# Reading a nanobody interface with YcgZ

The target is YcgZ, a two-component-system connector protein from Pantoea; the sequence used here may be a single domain of it. The binder is a 116-residue nanobody.

Target sequence: MPDKSSETLSCTLREQHLSDEAAIRYLTVGKIVCELMSAEKPINRKAICCKLLKRLEHAGCQEEERVYYRLIRMLFGRY

Starting nanobody: QVQLQESGGGLVQPGGSLRLSCAASGDISSFLITGWYRQSPGKQRELVATITSGGKTIHVYSVKGRFTISRENAKNAWYLQMNSLKPEDTGVYYCHAVDGDLRQSWGQGTQVTVSS

This is the structural model for those sequences.
């Protein structure tokens, strides 16, 4: 009986709403926060932005550039 | 409060070129990001190109190979060289900057129109 194929397809569709780009954003921020905590440095917008800028400067492809620039933009206030 | 002023916009035929300039009212050497956005009628303002303080440039796919961003800290200015212009490039172009305190500044915008 193909019940597992239906269930497998449903699980696959659920996994797809966690896109590669979104997962990279979450992982990137997590790594940066851990780096700051391990170095006993303040965790703030400037410190995170500086880490993101370094990553952006060494990005090897446009997908990485897009992810890092998007994260950097999220740190800017409306004012 | 740094003020930004664009220049170099205008009307140009398809395939033509324009050079946009952004002049800042103060020292930009500490600015983290300087760049250009554009807004076409009925659309949201979108990134065109940006250059970081470390010299890293980013161009969106639709302009890559045709547009080149550059920055001259000594002149408190950055530029967008636009070659091989297309009607789809029509819009208002805004210069944009982010200082070392993450404060954003925007220019007033300059119109670029590409039509035959």
């Amino acid at each position: 009986m193909p019940d597992k194929s239906s269930e497998t397809l449903s699980c696959t569709l659920r996994e797809q709403h966690l896109s590669d780009e979104a997962a990279i954003r979450y992982l990137t921020v997590g790594k940066i926060v851990c780096e700051l905590m391990s170095a006993e440095k303040p965790i703030n917008r400037k410190a995170i932005c500086c880490k993101l800028l370094k990553r952006l400067e060494h990005a090897g492809c446009q997908e990485e550039e897009r992810v890092y620039y998007r994260l950097i933009r999220m740190l800017f206030g409306r004012y | 409060q740094v003020q930004l002023q664009e220049s170099g916009g205008g009307l140009v035929q398809p395939g033509g070129s324009l050079r946009l300039s952004c002049a800042a009212s103060g020292d930009i050497s500490s600015f983290l990001i300087t760049g250009w956005y554009r807004q076409s009628p009925g659309k949201q303002r979108e990134l065109v190109a940006t250059i970081t303080s470390g010299g890293k440039t980013i161009h969106v796919y639709s302009v890559k190979g045709r547009f080149t961003i550059s920055r001259e800290n000594a002149k408190n200015a950055w530029y967008l060289q636009m070659n091989s212009l297309k009607p789809e490039d029509t819009g208002v172009y805004y210069c944009h900057a982010v200082d070392g305190d993450l404060r954003q500044s925007w220019g007033q915008g300059t119109q670029v129109t590409v039509s035959s």

The site is mostly helical, with adjoining loops. Its hydrophobic and aromatic residues include Cys49, Leu53, Tyr69, Leu75 and Phe76, and its charged ones include Arg45, Lys46, Glu57 and Glu65. Nanobody numbering is sequential along the chain rather than following an antibody scheme.

Every structure and effect on binding here is computed, not measured. Each mutant alters the current lead, initially the starting nanobody, and its mutations carry forward only if it does better.

## Leu32Ile, Ser53Gly, Gly100Ser

How does affinity change with Leu32Ile, Ser53Gly and Gly100Ser?

Prediction: Affinity rises, and this mutant becomes the current lead. In CDR1, Ile32 rests against target Leu53, as leucine did. Position 53 in CDR2 still has no stable contact, and position 100 in CDR3 still grazes target Lys46. Binder Ile33 and Lys56 lose packing with target Leu53 and Leu56, respectively, so the contacts do not explain the gain.

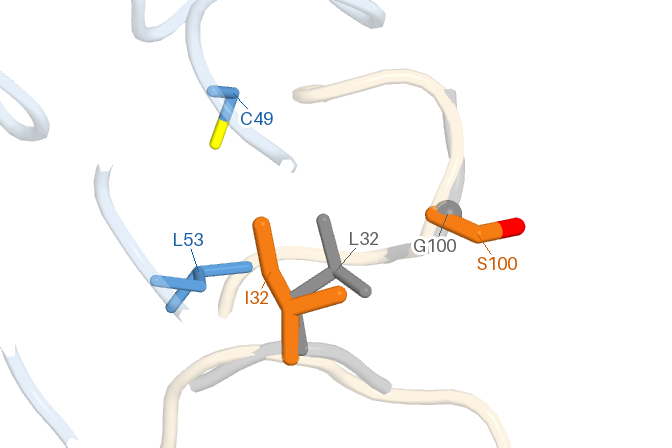
Leu32Ile and Gly100Ser with target Cys49 and Leu53, showing old side chains in gray, new ones in orange and target residues in blue. Here and below, any dashes link polar atoms that lie close in one sampled model; the description keeps to bonds found in a majority of the models.

## Thr57Val, Leu102Tyr

Do Thr57Val and Leu102Tyr help or harm binding?

Prediction: They harm it greatly, leaving no reliable pose. Thr57 in CDR2 only brushes target Glu65, but Leu102 in CDR3 nestles against target Arg45, Cys49 and Leu75 and forms a backbone hydrogen bond with Gly77. Tyrosine may be too bulky there, though Val57 could contribute.

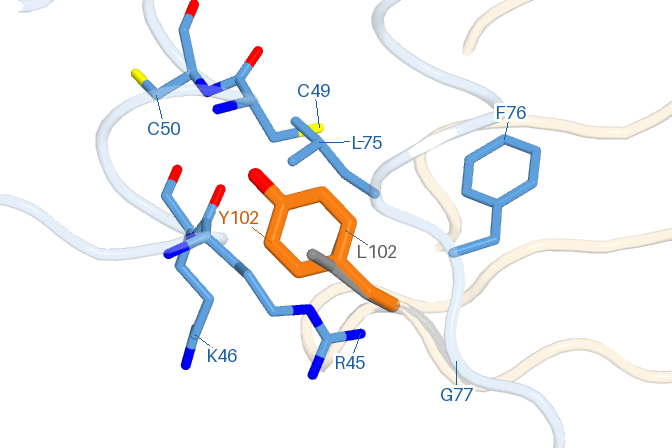
Leu102Tyr, superimposed on the lead, with target Arg45, Cys49, Leu75 and Phe76.

## Lys56His, Val98Trp, Leu102Gln

Would Lys56His, Val98Trp and Leu102Gln make a stronger or weaker candidate?

Prediction: Far weaker, it seems, with no dependable placement. The lead's Lys56 in CDR2 forms a salt bridge with target Glu65 and a hydrogen bond to the Ala59 backbone; histidine is shorter and mostly uncharged. In CDR3, tryptophan may crowd target Phe76, which Val98 touches, while Gln102 brings polarity to a largely greasy patch.

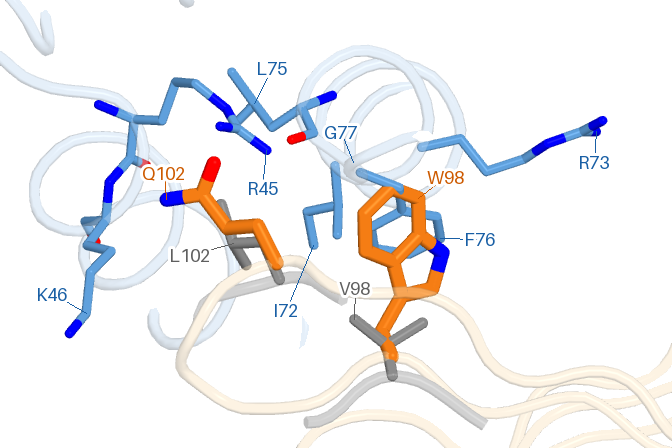
Leu102Gln and Val98Trp, superimposed on the lead, with target Arg45, Leu75 and Phe76.

## Gly54Lys, Gln104Ser

What is the verdict on Gly54Lys with Gln104Ser?

Prediction: Unfavourable; binding goes down. In CDR2, Lys54 leans on target Glu57, which glycine only skims. In CDR3, Ser104 gives up glutamine's packing on target Phe76 and its hydrogen bond to the Gly77 backbone. Binder Ile33 and Leu102 also lose hold of target Phe76 and Leu75, respectively. These losses probably outweigh the new contact.

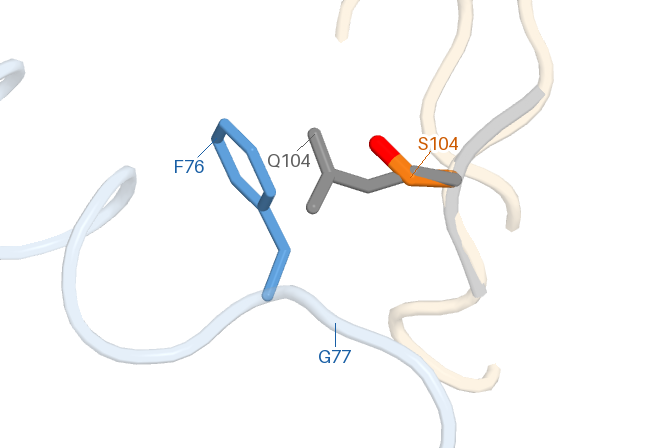
Gln104Ser with target Phe76 and Gly77.

## Asp101His, Leu102Ile

Is Asp101His with Leu102Ile a gain-of-binding mutant?

Prediction: No, it loses binding. His101 in CDR3 abandons aspartate's salt bridge with target Lys46. Ile102 picks up target Lys46 and Phe76 but drops Leu75 and the Gly77 backbone bond. Binder Gln104 also releases Gly77, and Ile33 leaves Phe76. Both the lost charge pair and the altered packing could matter.

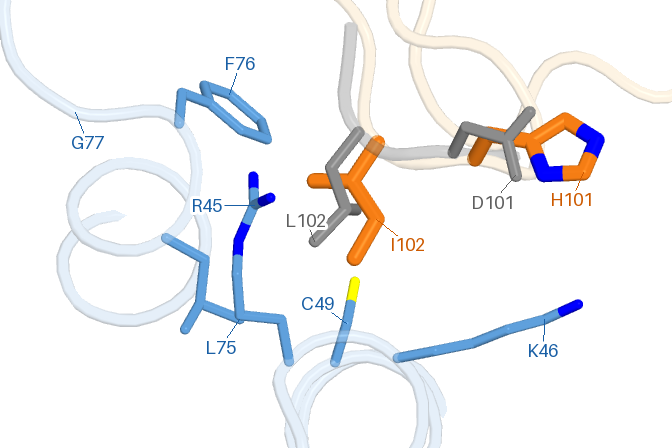
Leu102Ile and Asp101His with target Lys46, Leu75, Phe76 and Gly77.

## Lys56Arg, Arg103Phe

Are Lys56Arg and Arg103Phe a help, a hindrance or neither?

Prediction: A major hindrance; no credible pose emerges. Arginine keeps the positive charge at 56, but its broader tip may not fit between target Glu65 and the Ala59 backbone. Arg103 in CDR3 only grazes target Tyr79, yet its replacement cannot be cleared of blame.

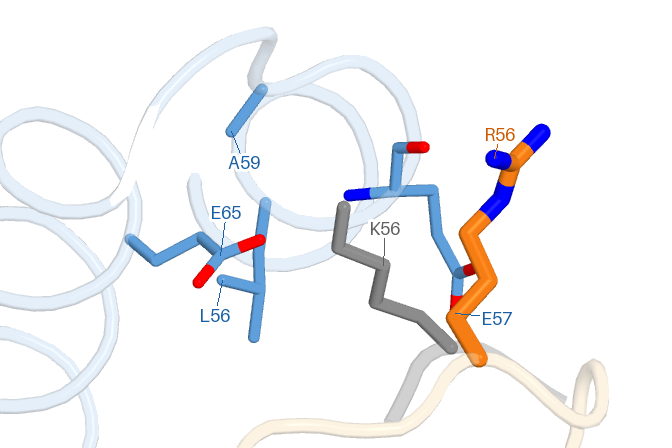
Lys56Arg, superimposed on the lead, with target Leu56, Glu57, Ala59 and Glu65.

## Ile32Lys, Thr52Arg, Val98Met

What happens to affinity with Ile32Lys, Thr52Arg and Val98Met?

Prediction: Affinity falls steeply, and the binding mode becomes uncertain. Lys32 puts a charge where isoleucine meets hydrophobic target Leu53. Arg52 replaces a compact CDR2 threonine that hydrogen-bonds to target Glu57, and Met98 lengthens the side chain facing target Phe76. Any of these could be responsible.

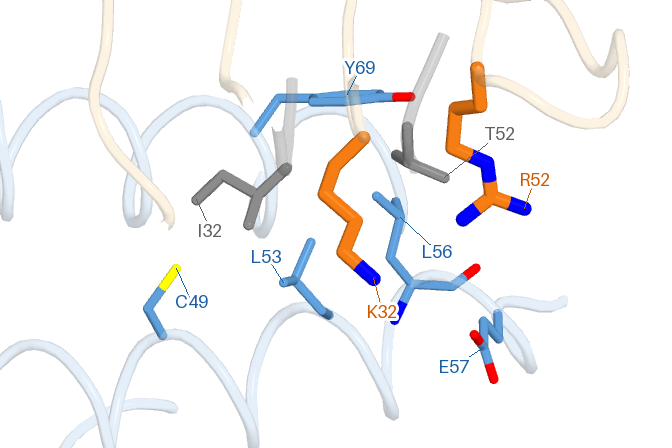
Thr52Arg and Ile32Lys with target Leu53, Leu56 and Glu57.

## Gly54Leu, Ser100Asp, Leu102Ile

Is binding helped or harmed by Gly54Leu, Ser100Asp and Leu102Ile?

Prediction: Badly harmed, with no trustworthy pose. Gly54 and Ser100 lie at the fringe, near target Glu57 and Lys46, respectively, while Leu102 fills the Cys49 and Leu75 patch. Ile102 still docks when paired with His101, so leucine's bulk at 54 or the new charge at 100 may add to the damage.

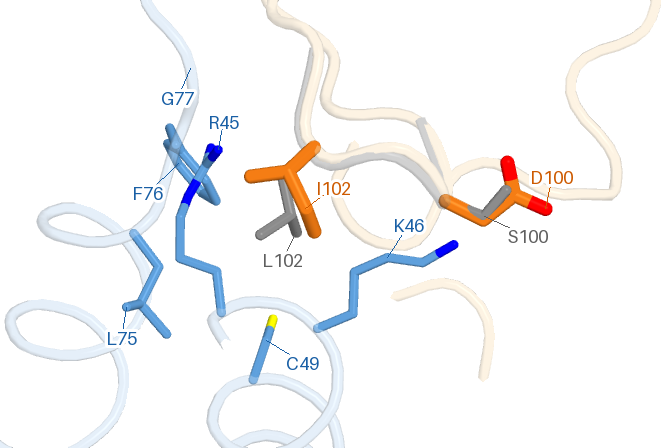
Leu102Ile and Ser100Asp, superimposed on the lead, with target Lys46, Cys49 and Leu75.

## Thr52Lys, Arg103Tyr

Do Thr52Lys and Arg103Tyr give a stronger or weaker candidate?

Prediction: Much weaker, and its placement is unresolved. Lysine might seem a natural partner for target Glu57, but threonine's short hydrogen bond may suit the space better. Tyr103 also removes a charge near target Tyr79, so the cause stays open.

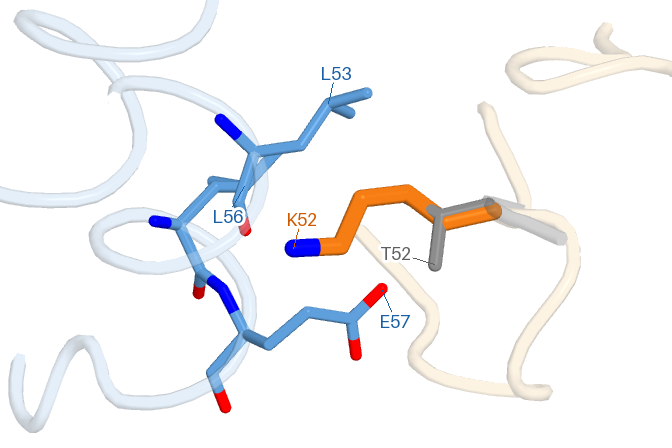
Thr52Lys, superimposed on the lead, with target Leu53, Leu56 and Glu57.

## Thr52Val, Lys56Pro

How should Thr52Val with Lys56Pro be judged?

Prediction: Very unfavourable; binding drops sharply and the nanobody docks differently. Valine lacks the hydroxyl that bonds to target Glu57, and proline cannot form a salt bridge with target Glu65. Both now lie against target Phe76, with Pro56 also touching Lys46. The original polar contacts probably orient CDR2.

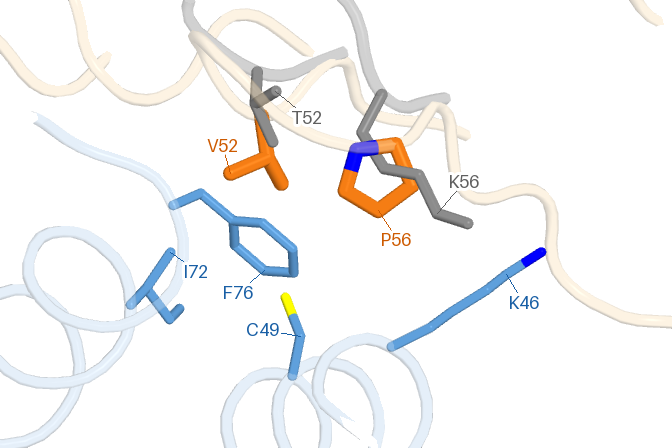
Lys56Pro and Thr52Val, with both binders superimposed, beside target Lys46, Cys49, Ile72 and Phe76.

## Ile58Leu, Val98Ala

Does the Ile58Leu, Val98Ala mutant gain binding?

Prediction: No, it loses a great deal. In CDR2, Leu58 keeps target Tyr69 but trades Leu56 and Glu65 for Arg66. Ala98 still touches target Phe76. Binder Lys56 loses its bond to target Ala59, and Leu102 slips from target Leu75 and Gly77 toward Phe76. A new hydrogen bond from framework Lys64 to target Gln62 does not appear to compensate. Small shape changes seem to unsettle both loops.

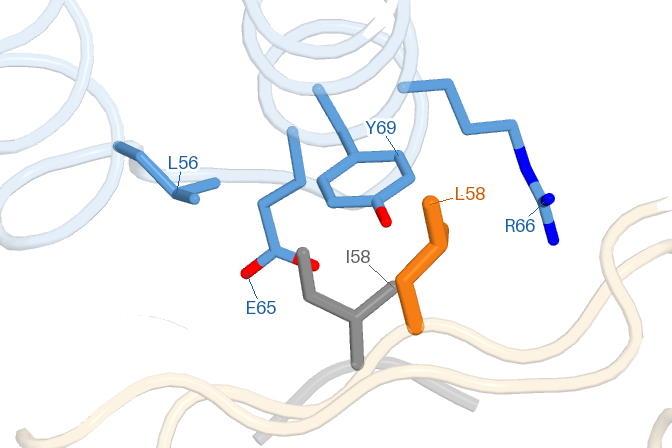
Ile58Leu with target Leu56, Glu65, Arg66 and Tyr69.

## Gly55Trp, Leu102Val

Would Gly55Trp with Leu102Val be a help, a hindrance or neither?

Prediction: A help, and this mutant becomes the current lead. Position 55 in CDR2 has no stable contact before or after. Val102 keeps target Cys49, Leu75 and the Gly77 backbone bond, adds Phe76, and now hydrogen-bonds to Arg45 through its own backbone.

Elsewhere, binder Gly54 gains a backbone bond to target Glu57, while binder Asp99 hydrogen-bonds to target Tyr79 and Gln1 packs against it. Gln104 loses its side-chain bond to target Gly77. The smaller valine may let CDR3 settle closer, but an indirect effect of Trp55 remains possible.

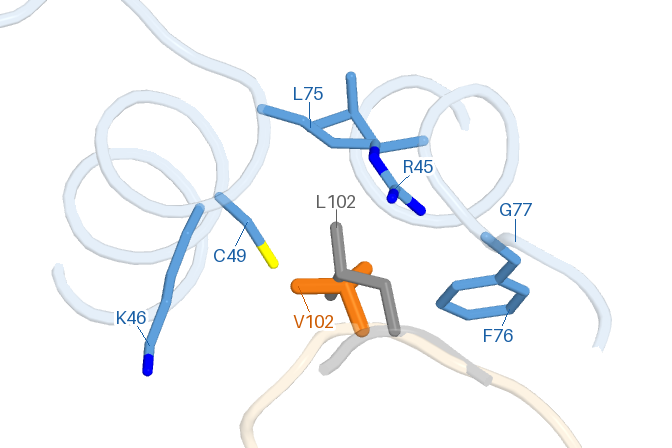
Leu102Val with target Arg45, Cys49, Leu75, Phe76 and Gly77.

## Asp99Ser, Ser100Gly, Val102Thr

Where does affinity go with Asp99Ser, Ser100Gly and Val102Thr?

Prediction: Far down, with no reliable pose. Ser99 may be too short to keep aspartate's bond to target Tyr79, and Gly100, near target Lys46, could loosen CDR3. Thr102 matches valine's shape but offers a hydroxyl to the hydrophobic target residues Leu75 and Phe76.

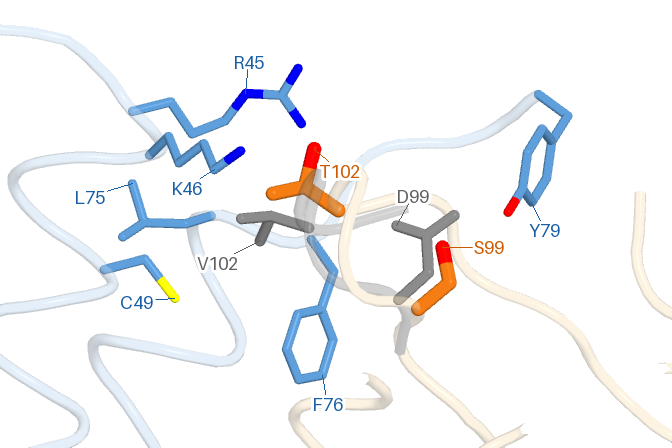
Val102Thr and Asp99Ser, superimposed on the lead, with target Leu75, Phe76 and Tyr79.

## Lys56Leu, Arg103Gln, Ser105Arg

Will Lys56Leu, Arg103Gln and Ser105Arg help or harm?

Prediction: They do severe harm, and docking is uncertain. Leucine at 56 cannot pair with target Glu65. In this lead, Arg103 lies along target Gly77, Arg78 and Tyr79 and bonds to the Arg78 backbone, despite a like charge nearby at target Arg45. Glutamine may not reproduce that fit. Ser105, also in CDR3, only brushes Tyr79.

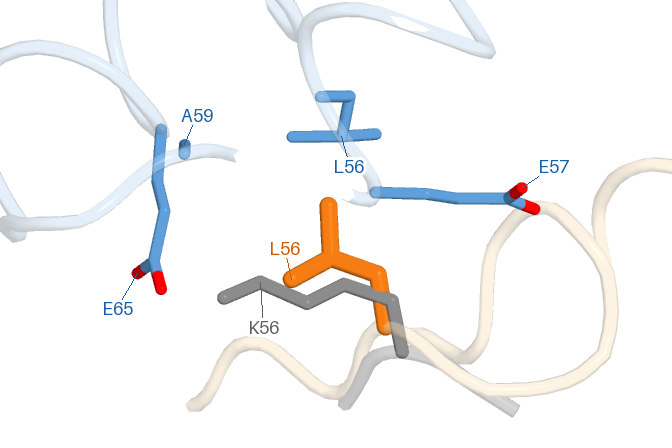
Lys56Leu, superimposed on the lead, with target Glu57, Ala59 and Glu65.

## Lys56Leu, Val102Leu

Is Lys56Leu with Val102Leu a stronger or weaker candidate?

Prediction: Far weaker, it seems, and differently oriented. Position 56 leaves target Glu65 for Lys46, Cys49 and Phe76, while position 102 leaves that patch for target Arg66, Tyr69, Arg70 and Arg73. Earlier leads hold the original pose with Leu102, making the missing lysine the likelier cause.

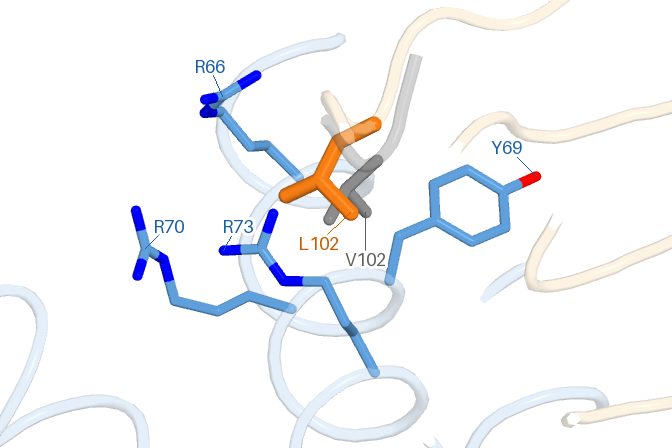
Val102Leu, with both binders superimposed, beside target Arg66, Tyr69, Arg70 and Arg73.

## Lys56Tyr, Ser100Tyr, Arg103His

What verdict do Lys56Tyr, Ser100Tyr and Arg103His earn?

Prediction: Strongly unfavourable; no convincing pose remains. Tyr56 lacks the charge that pairs with target Glu65, Tyr100 adds bulk beside target Lys46, and His103 may not reach the target's Arg78 backbone. Their separate effects are unknown.

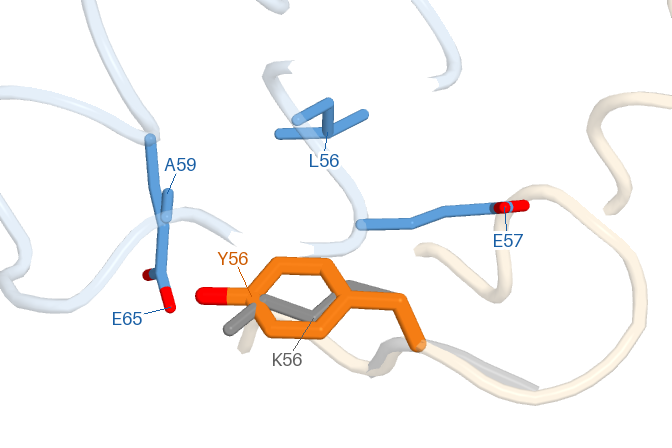
Lys56Tyr, superimposed on the lead, with target Glu57, Ala59 and Glu65.

## Thr50Val, Ser100Thr, Ser105Arg

Do Thr50Val, Ser100Thr and Ser105Arg produce a gain of binding?

Prediction: No, binding is about the same, and the current lead stays. In CDR2, Val50 packs against target Tyr69 as threonine does, suggesting the hydroxyl is dispensable. Thr100 still grazes target Lys46, and Arg105 makes no stable contact. Binder Ile58 loses target Tyr69 and Arg103 its Arg78 backbone bond, with little net effect.

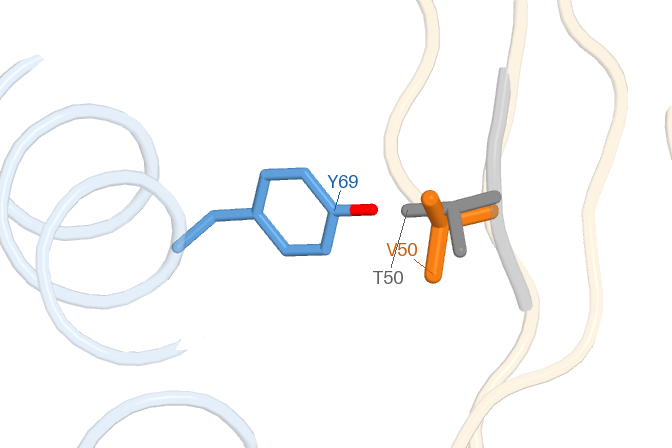
Thr50Val with target Tyr69.

## What this target wants from a binder

The best design carries Leu32Ile, Ser53Gly, Gly55Trp, Gly100Ser and Leu102Val. It is predicted to bind better than the starting nanobody, with a confidently modelled interface.

Final nanobody: QVQLQESGGGLVQPGGSLRLSCAASGDISSFIITGWYRQSPGKQRELVATITGGWKTIHVYSVKGRFTISRENAKNAWYLQMNSLKPEDTGVYYCHAVDSDVRQSWGQGTQVTVSS

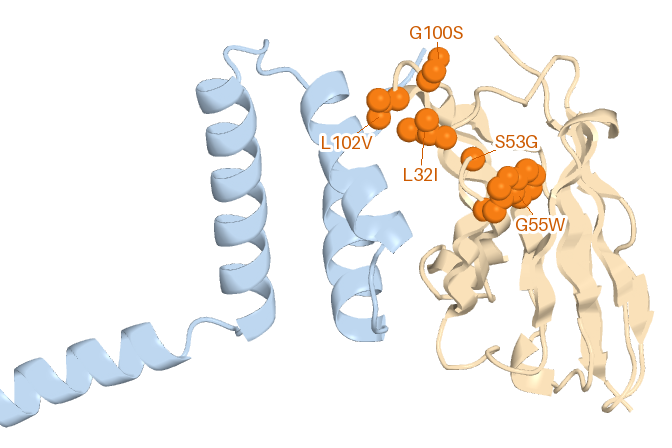
The whole final complex, with the target pale blue, the binder pale orange and side chains that differ from the start as orange spheres.

Because mutations come in groups, preferences at single positions are inferences. In CDR2, the predictions favour Lys56 for target Glu65 and Ala59, Thr52 for target Glu57, and Ile58 against target Leu56 and Tyr69. Every mutant replacing one of these fares far worse, even with arginine at 56 or leucine at 58.

In CDR3, they favour a compact hydrophobic residue at 102, with valine in the best design, against target Cys49, Leu75 and Phe76. Around it, they favour Asp101 for target Lys46, Asp99 and Arg103 for the target's tail, and Val98 and Gln104 against Phe76. Binder Ile32 covers target Leu53, while Ile33, Tyr37 and Leu47 surround target Tyr69. Positions 50, 100 and 105 appear to allow some variation.

The predictions argue against polar or aromatic side chains at 102, long basic ones at 52, and giving up either salt bridge.